# Designing a minibinder for a metaxin domain

The target is the metaxin glutathione S-transferase domain-containing protein from Protostomia.

Target sequence: MSSEGKVPFIHVGAFLVSELDPIIAFVNAKGFALTSHLSDIERSEMRAYMAMIDNILVNAELYLAWLDETVSSEVTRPRYGCPYPWPLNWILPLRKQSEVRARLSSNGWKDKNMKQVCEEVRICCQALSERLDQQQYFFGDKPTELDALVFGHLYTLITTELPVGQFADIIQQFSNLTNFCKHIEEEYFKD

Starting binder: GSRFRVEVLPGKSLDELEDRIEELKEELKGPDDFRVVNYFPAPDEDDPDELIYYALVRYRTDD

Backbone model:
């Protein structure tokens, strides 16, 4: 269990790739079906969309959390350092920020501006919106790991209070994605 | 009507991925505004010493 005991509101700084497993585990504990009902073709497709999220949307989130000066200074560094005593509470966030800069530099994301990053987010949302179409879940009537992953990323971005709201604004332009998030919240996380 | 589509294609190698992209273009009979937006690799969950290559493609079709 996370130190906070709450699931839907993982901090942006704590929400990075290493924090996604708790969201998936929480969703599984609420009774989501795993991928056992999918054909091999469907499972391959599920993995492709999950890889898109892990490689594009996660990089955008790292950029927002660590490279955007407003978010990093006001939210990410304080929240990342919070569990540690002085002086680690300020040293460790700076080391992590340097690691994220290096990662994003190696894949060409460091030199993107926020407008370019937002375009990457919009394209990912468009891919997800088209795959979901008018279905209740990405692969029909039962949720899969993709549903949990998409919910965790999009719901967190929509509901987390950040000084920079471009990602939430983009996601909300896709009505079926916001309805998807609302449906999962009401069905599995109400109360 | 005309509809904008986005999808993700997998391949076990870059050559296989390019073949799948060309097959998609042939199935769509030369779609309008076809673009590969991103290429990205990821570890194969069934064989973690290997990579799967993905392409995020965008194009328009006549619905």
């Amino acid at each position: 269990m996370s130190s906070e005991g709450k699931v839907p509101f993982i901090h942006v700084g704590a929400f990075l790739v290493s924090e996604l497993d708790p969201i998936i585990a929480f969703v599984n504990a609420k009774g989501f079906a795993l991928t056992s009902h999918l054909s091999d073709i469907e499972r391959s497709e599920m993995r492709a969309y999950m890889a898109m999220i892990d490689n594009i949307l996660v990089n955008a989130e790292l950029y927002l959390a660590w490279l955007d000066e407003t978010v990093s200074s006001e939210v990410t560094r304080p929240r990342y350092g919070c569990p540690y005593p002085w002086p680690l509470n300020w040293i460790l966030p700076l080391r992590k920020q340097s690691e994220v800069r290096a990662r994003l530099s190696s894949n060409g994301w460091k030199d993107k501006n926020m407008k370019q990053v937002c375009e990457e987010v919009r394209i990912c949302c468009q891919a997800l919106s088209e795959r979901l179409d008018q279905q209740q879940y990405f692969f029909g009537d039962k949720p899969t790991e993709l549903d949990a992953l998409v919910f965790g990323h999009l719901y967190t971005l929509i509901t987390t209070e950040l000084p920079v709201g471009q990602f939430a604004d983009i996601i909300q332009q896709f009505s079926n994605l916001t309805n998807f998030c609302k449906h999962i919240e009401e069905e599995y996380f109400k109360d | 009507g005309s509809r904008f589509r986005v999808e993700v294609l997998p391949g076990k190698s870059l050559d296989e991925l390019e073949d799948r992209i060309e097959e998609l273009k042939e199935e769509l009979k030369g779609p309008d505004d076809f673009r590969v937006v991103n290429y990205f690799p990821a570890p194969d969950e069934d064989d973690p010493d290997e990579l799967i290559y993905y392409a995020l493609v965008r194009y328009r079709t006549d619905d």

Every structure and binding effect described here is a computational prediction, not a measurement.

## Round 1: F4G + V8S

How does F4G + V8S look for binding? Poor: predicted binding deteriorates, and the starting design stays. The binder's F4 only grazes target Q126 and E130, while V8, also on the first strand, packs against A48, Y49 and M52. The variant cannot be placed reliably. Serine probably suits that nonpolar patch badly, though glycine could also loosen the strand.

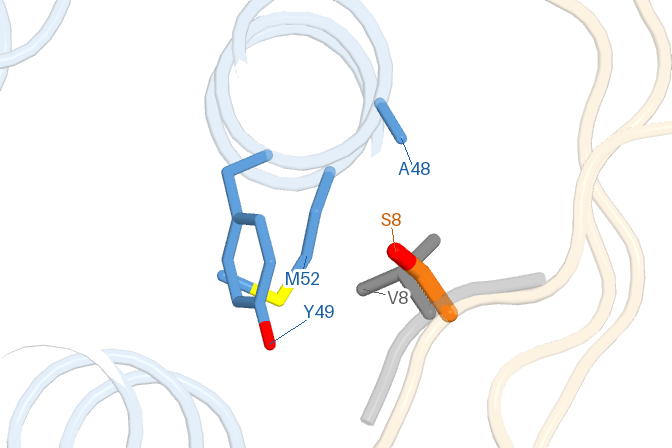
V8S laid onto the earlier pose near target A48, Y49 and M52, with the old side chain gray, the new one orange and target residues blue. In every panel, a dashed line is a polar contact in that particular model; the discussion ignores those that don't recur across predictions.

## Round 2: F4K + R35L + R58W

Do these changes favor binding or disfavor it? They are predicted to disfavor it and are dropped. The original residues, each on a different strand, make only glancing contacts: F4 with target Q126 and E130, R35 with I123, and R58 with E119 and I123. No dependable pose emerges afterward, and such light contacts do not explain why.

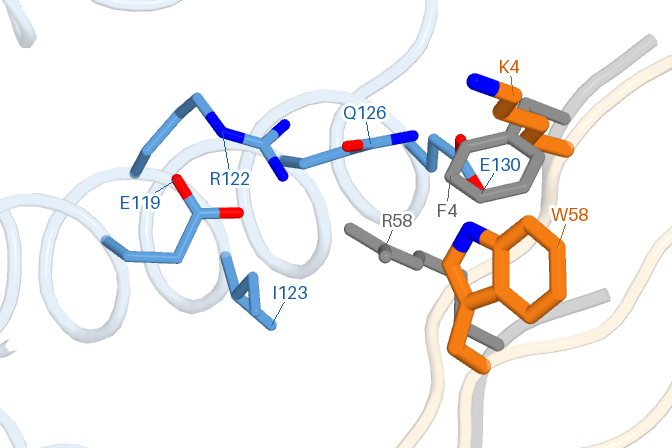
F4K and R58W beside target E119, R122, I123, Q126 and E130.

## Round 3: F4L

Is F4L worth making? Probably, yes: a gain in binding is predicted, and the change is kept. Leucine brushes target Q126 and E130 just as phenylalanine does, so the contacts leave the gain unexplained.

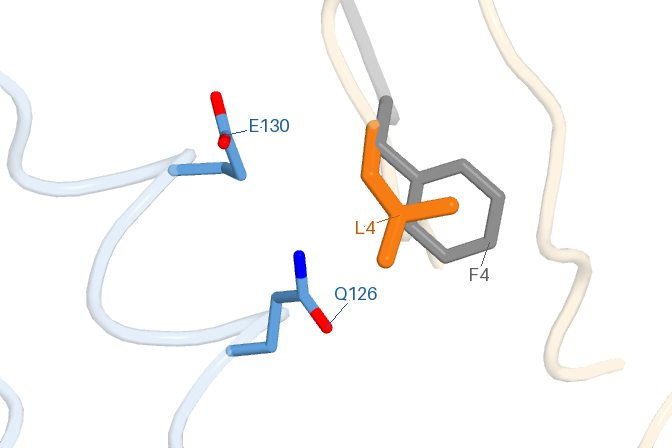
F4L beside target Q126 and E130.

## Round 4: F40L + L56V

Does this variant bind more tightly or more loosely than the best design so far? More loosely, by prediction, so it is discarded. F40, on the second strand, lies against target A51, M52, N55 and I56, and L56, on the third, against I123. With both side chains smaller, the pose becomes uncertain. Lost packing is a likely cause, but the pair cannot be separated here.

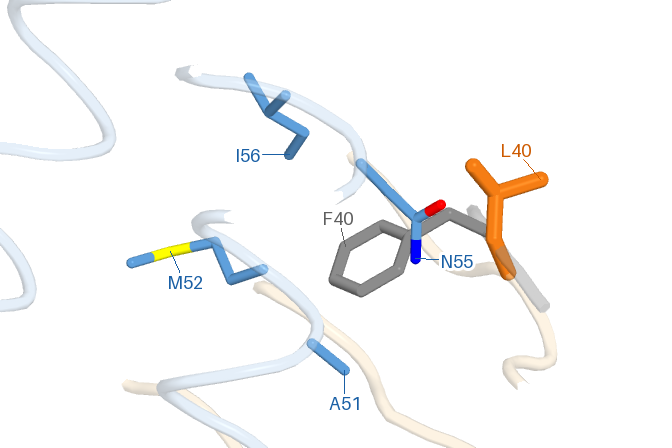
F40L beside target A51, M52, N55 and I56.

## Round 5: V6M + V8I

What is the outlook for V6M + V8I? Very promising: predicted binding improves greatly, and both carry forward. M6 keeps valine's contacts with target Q126 and A127, and I8 keeps those with A48, Y49 and M52. The binder's L56 trades I123 for A127. The larger nonpolar side chains may fill the space against these helices better, though neither can be credited alone.

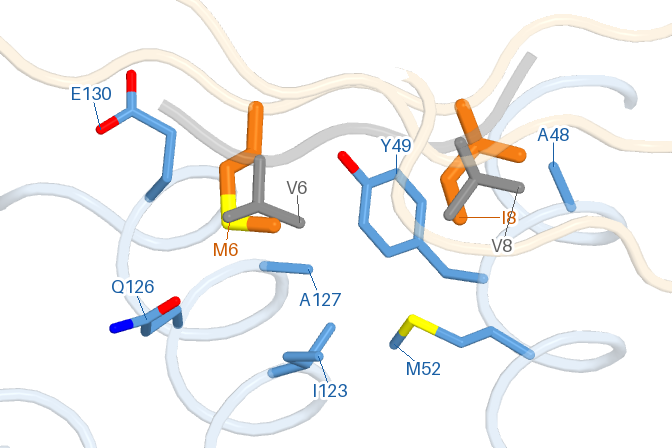
V6M and V8I among target A48, Y49, M52, Q126 and A127.

## Round 6: N38A + P41T

Does N38A + P41T help binding or hinder it? It is predicted to help, and both stay. Alanine gives up N38's hydrogen bond to target E120 and most of its contact with I56. T41 preserves the backbone hydrogen bond to N55, and the binder's R58 gains a hydrogen bond to Q126. That new bond may contribute, as may removing a proline from the second strand.

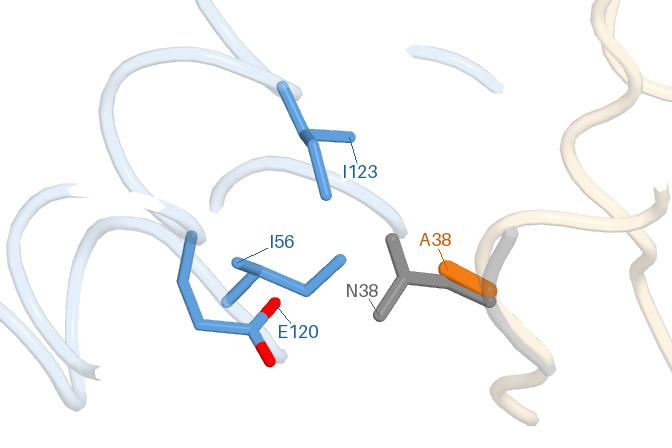
N38A beside target I56, E120 and I123.

## Round 7: F40L

Is F40L worthwhile on its own? Probably not: binding is predicted to fall steeply, so F40 remains. Without the ring spanning target A51, M52, N55 and I56, the binder finds no reliable placement. Leucine is also hydrophobic, which suggests that this site needs phenylalanine's size and flat shape.

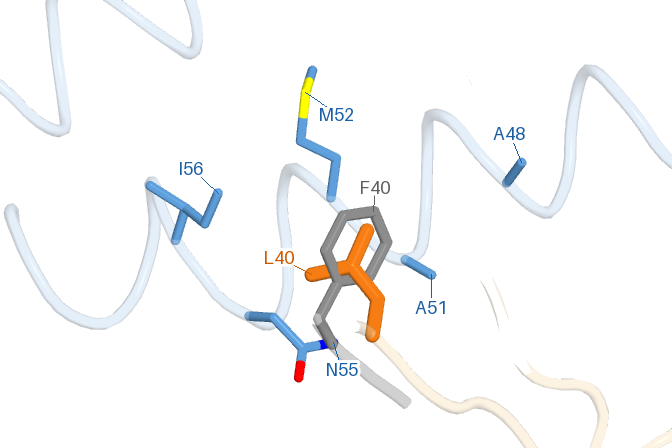
F40L beside target A48, A51, M52, N55 and I56.

## Round 8: S2L

Is the S2L variant a tighter or a looser binder? Neither: predicted affinity roughly matches the best design so far, which keeps S2. At the start of the first strand, neither serine nor leucine touches the target consistently, so the added hydrophobic surface apparently has nothing to meet.

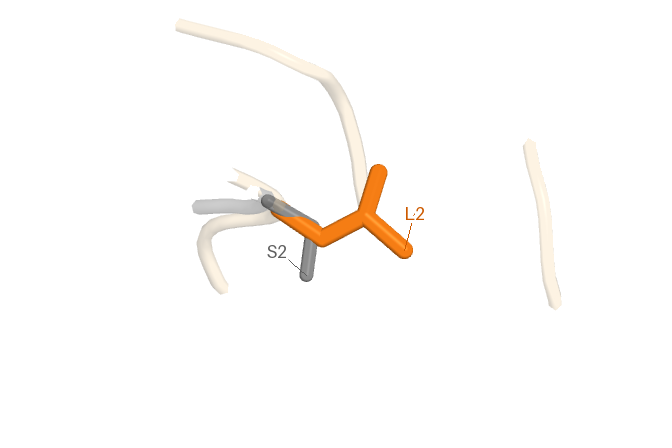
S2L, with no target residue close enough to be drawn.

## Round 9: L4P + R58Q

How do the prospects look for L4P + R58Q? Poor: modelled binding weakens, and neither is kept. P4 skims target E130 as L4 does, while Q58 loses arginine's hydrogen bond to Q126 and only grazes it. That loss could matter, but so could proline, which lacks the backbone NH used in strand pairing.

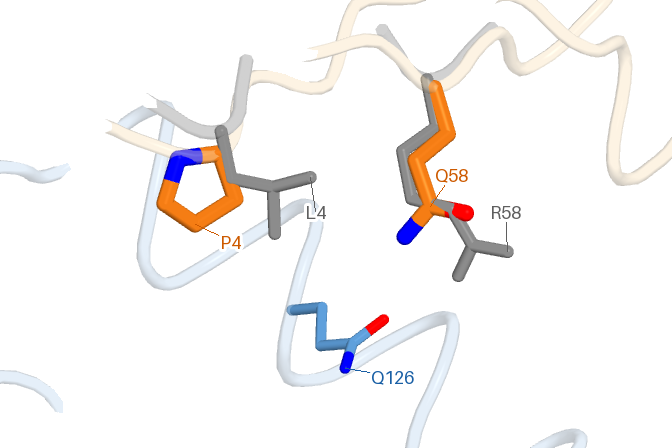
R58Q and L4P, with target Q126.

## Round 10: P10Q + K29G + D33S

Does this trio work for binding or against it? For it, according to the prediction, and all three carry forward. On the first strand, P10 has no lasting target contact, whereas Q10 hydrogen-bonds to target S44. Loop positions 29 and 33 have no stable contact before or after. Reaching S44 is a plausible benefit, although the loop changes could act through the fold.

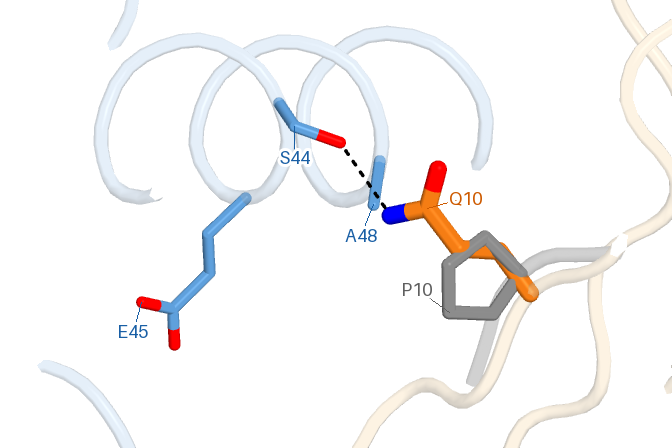
P10Q beside target S44, E45 and A48.

## Round 11: Y54W

Is Y54W worth adopting? Probably not: a large loss of binding is expected, and Y54 stays. At this third-strand position, both rings rest on target A48 and A51. The contacts do not explain the loss, though the bulkier tryptophan may fit less well against these alanines.

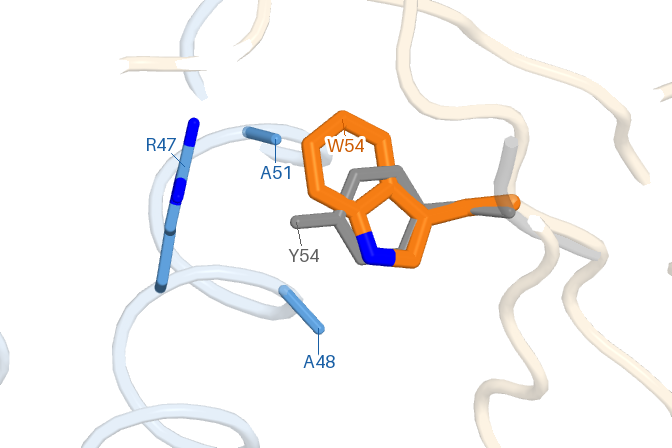
Y54W beside target R47, A48 and A51.

## Round 12: Q10M

Does Q10M tighten or loosen binding? Neither: computed affinity is about the same, and Q10 is retained. Methionine packs against target S44 in place of glutamine's hydrogen bond. The bond itself therefore seems dispensable when a side chain of similar length reaches the same spot.

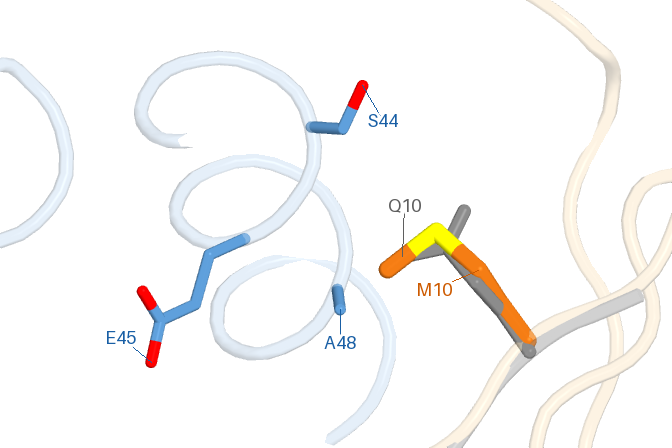
Q10M beside target S44, E45 and A48.

## Round 13: L56F

How does L56F look? Very poor: predicted binding deteriorates sharply, and the change is dropped. L56 nestles against target A127, but with phenylalanine the complex has no trustworthy pose. A rigid ring may need more room than this site offers.

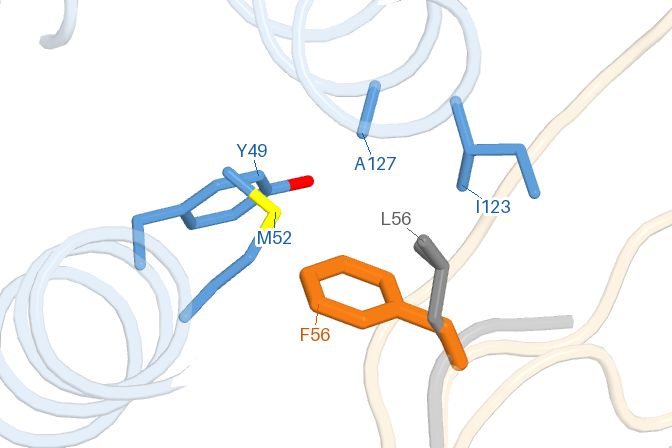
L56F among target Y49, M52, I123 and A127.

## Round 14: V37P + A38K + T41H

Do these second-strand changes favor binding? They are predicted to disfavor it, and none is kept. P37 loses valine's packing on target I123. K38, replacing an alanine that grazes I56, reaches I123 and forms a salt bridge with E120. H41 retains the backbone bond to N55, and the binder's Q10 gains a hydrogen bond to the backbone of S44. Proline's lost packing or strand distortion may outweigh the additions, but it is not tested alone.

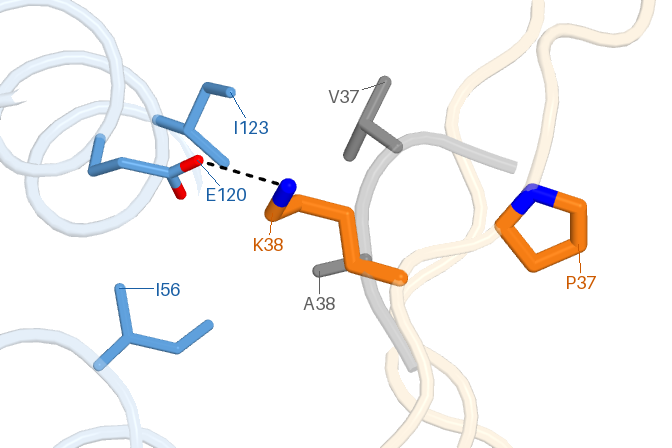
A38K and V37P beside target I56, E120 and I123.

## Round 15: Q10L + L56N

Is Q10L + L56N worth it? Probably not: binding is predicted to drop a long way, so both are discarded. L10 loses the hydrogen bond to target S44 and scarcely reaches it. N56 replaces leucine's packing on A127 with faint contacts to M52, I123 and A127. A polar amide in these nonpolar surroundings is the likelier problem, though either change could contribute.

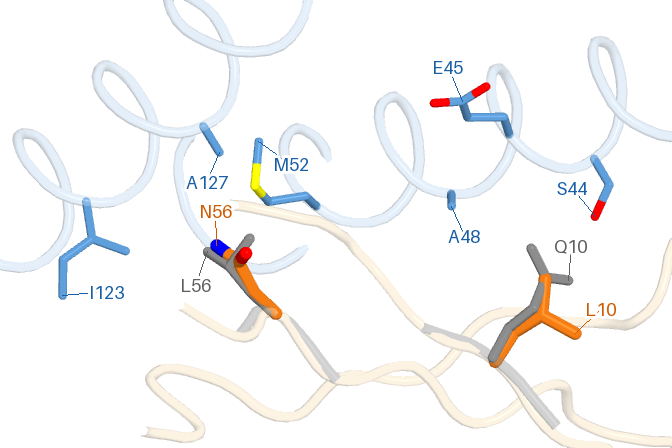
L56N and Q10L with target S44, A48, M52, I123 and A127.

## Round 16: Q10E + F40Y

Is this variant tighter or looser than the best design so far? Much looser in the prediction, and it is not kept. Q10's bond to target S44 and F40's packing on A51, M52, N55 and I56 give way to an uncertain pose. Tyrosine's hydroxyl may crowd the site, or glutamate may be repelled by nearby target E45.

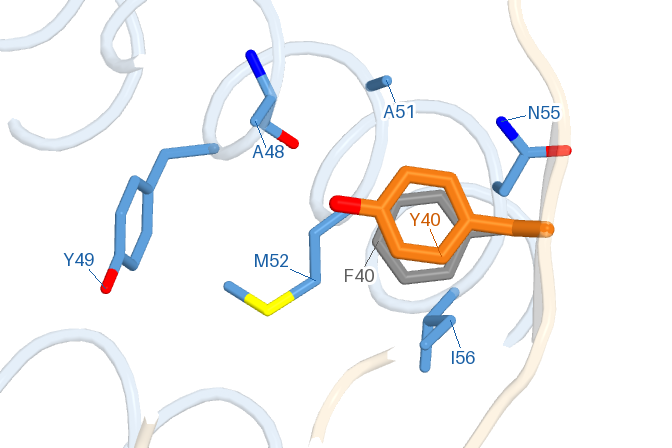
F40Y laid onto the earlier pose near target A51, M52, N55 and I56.

## The resulting design

The best design overall comes from round 10 and carries F4L + V6M + V8I + P10Q + K29G + D33S + N38A + P41T. It has a confidently modelled interface and is predicted to bind far better than the start.

Final binder: GSRLRMEILQGKSLDELEDRIEELKEELGGPDSFRVVAYFTAPDEDDPDELIYYALVRYRTDD

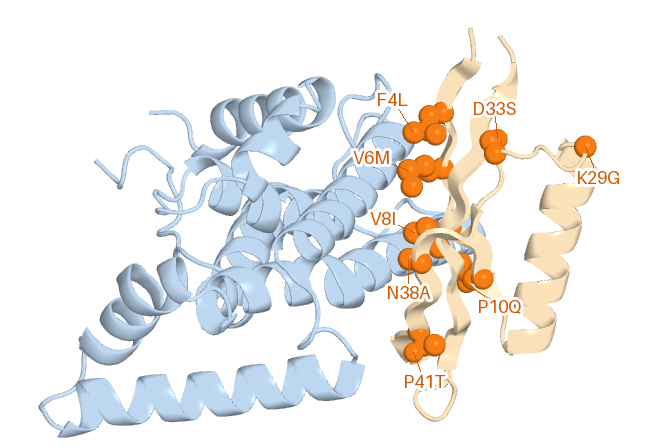
The final complex, with the target pale blue, the binder pale orange and side chains that differ from the start as orange spheres.

## What this target wants

The predictions favor closely fitted nonpolar side chains on the binder's strands, facing the target's helices. M6 covers target Q126, A127 and E130, and I8 covers A48, Y49 and M52. F40 spans A51, M52, N55 and I56, Y54 lies on A48 and A51, V37 on I123, and L56 on A127.

Around this core, the binder's R3, R5 and E45 form salt bridges with target D133, E130 and R47, respectively, though none is varied. T41's backbone bonds to N55. Position 10 accepts glutamine or methionine against S44, and position 4 prefers leucine to phenylalanine.

The predictions argue against leucine at binder position 40 and larger aromatic replacements at 54 or 56. Polar residues at 8 or 56, tyrosine at 40, and prolines at 4 or 37 also look risky, although each appears only alongside other changes.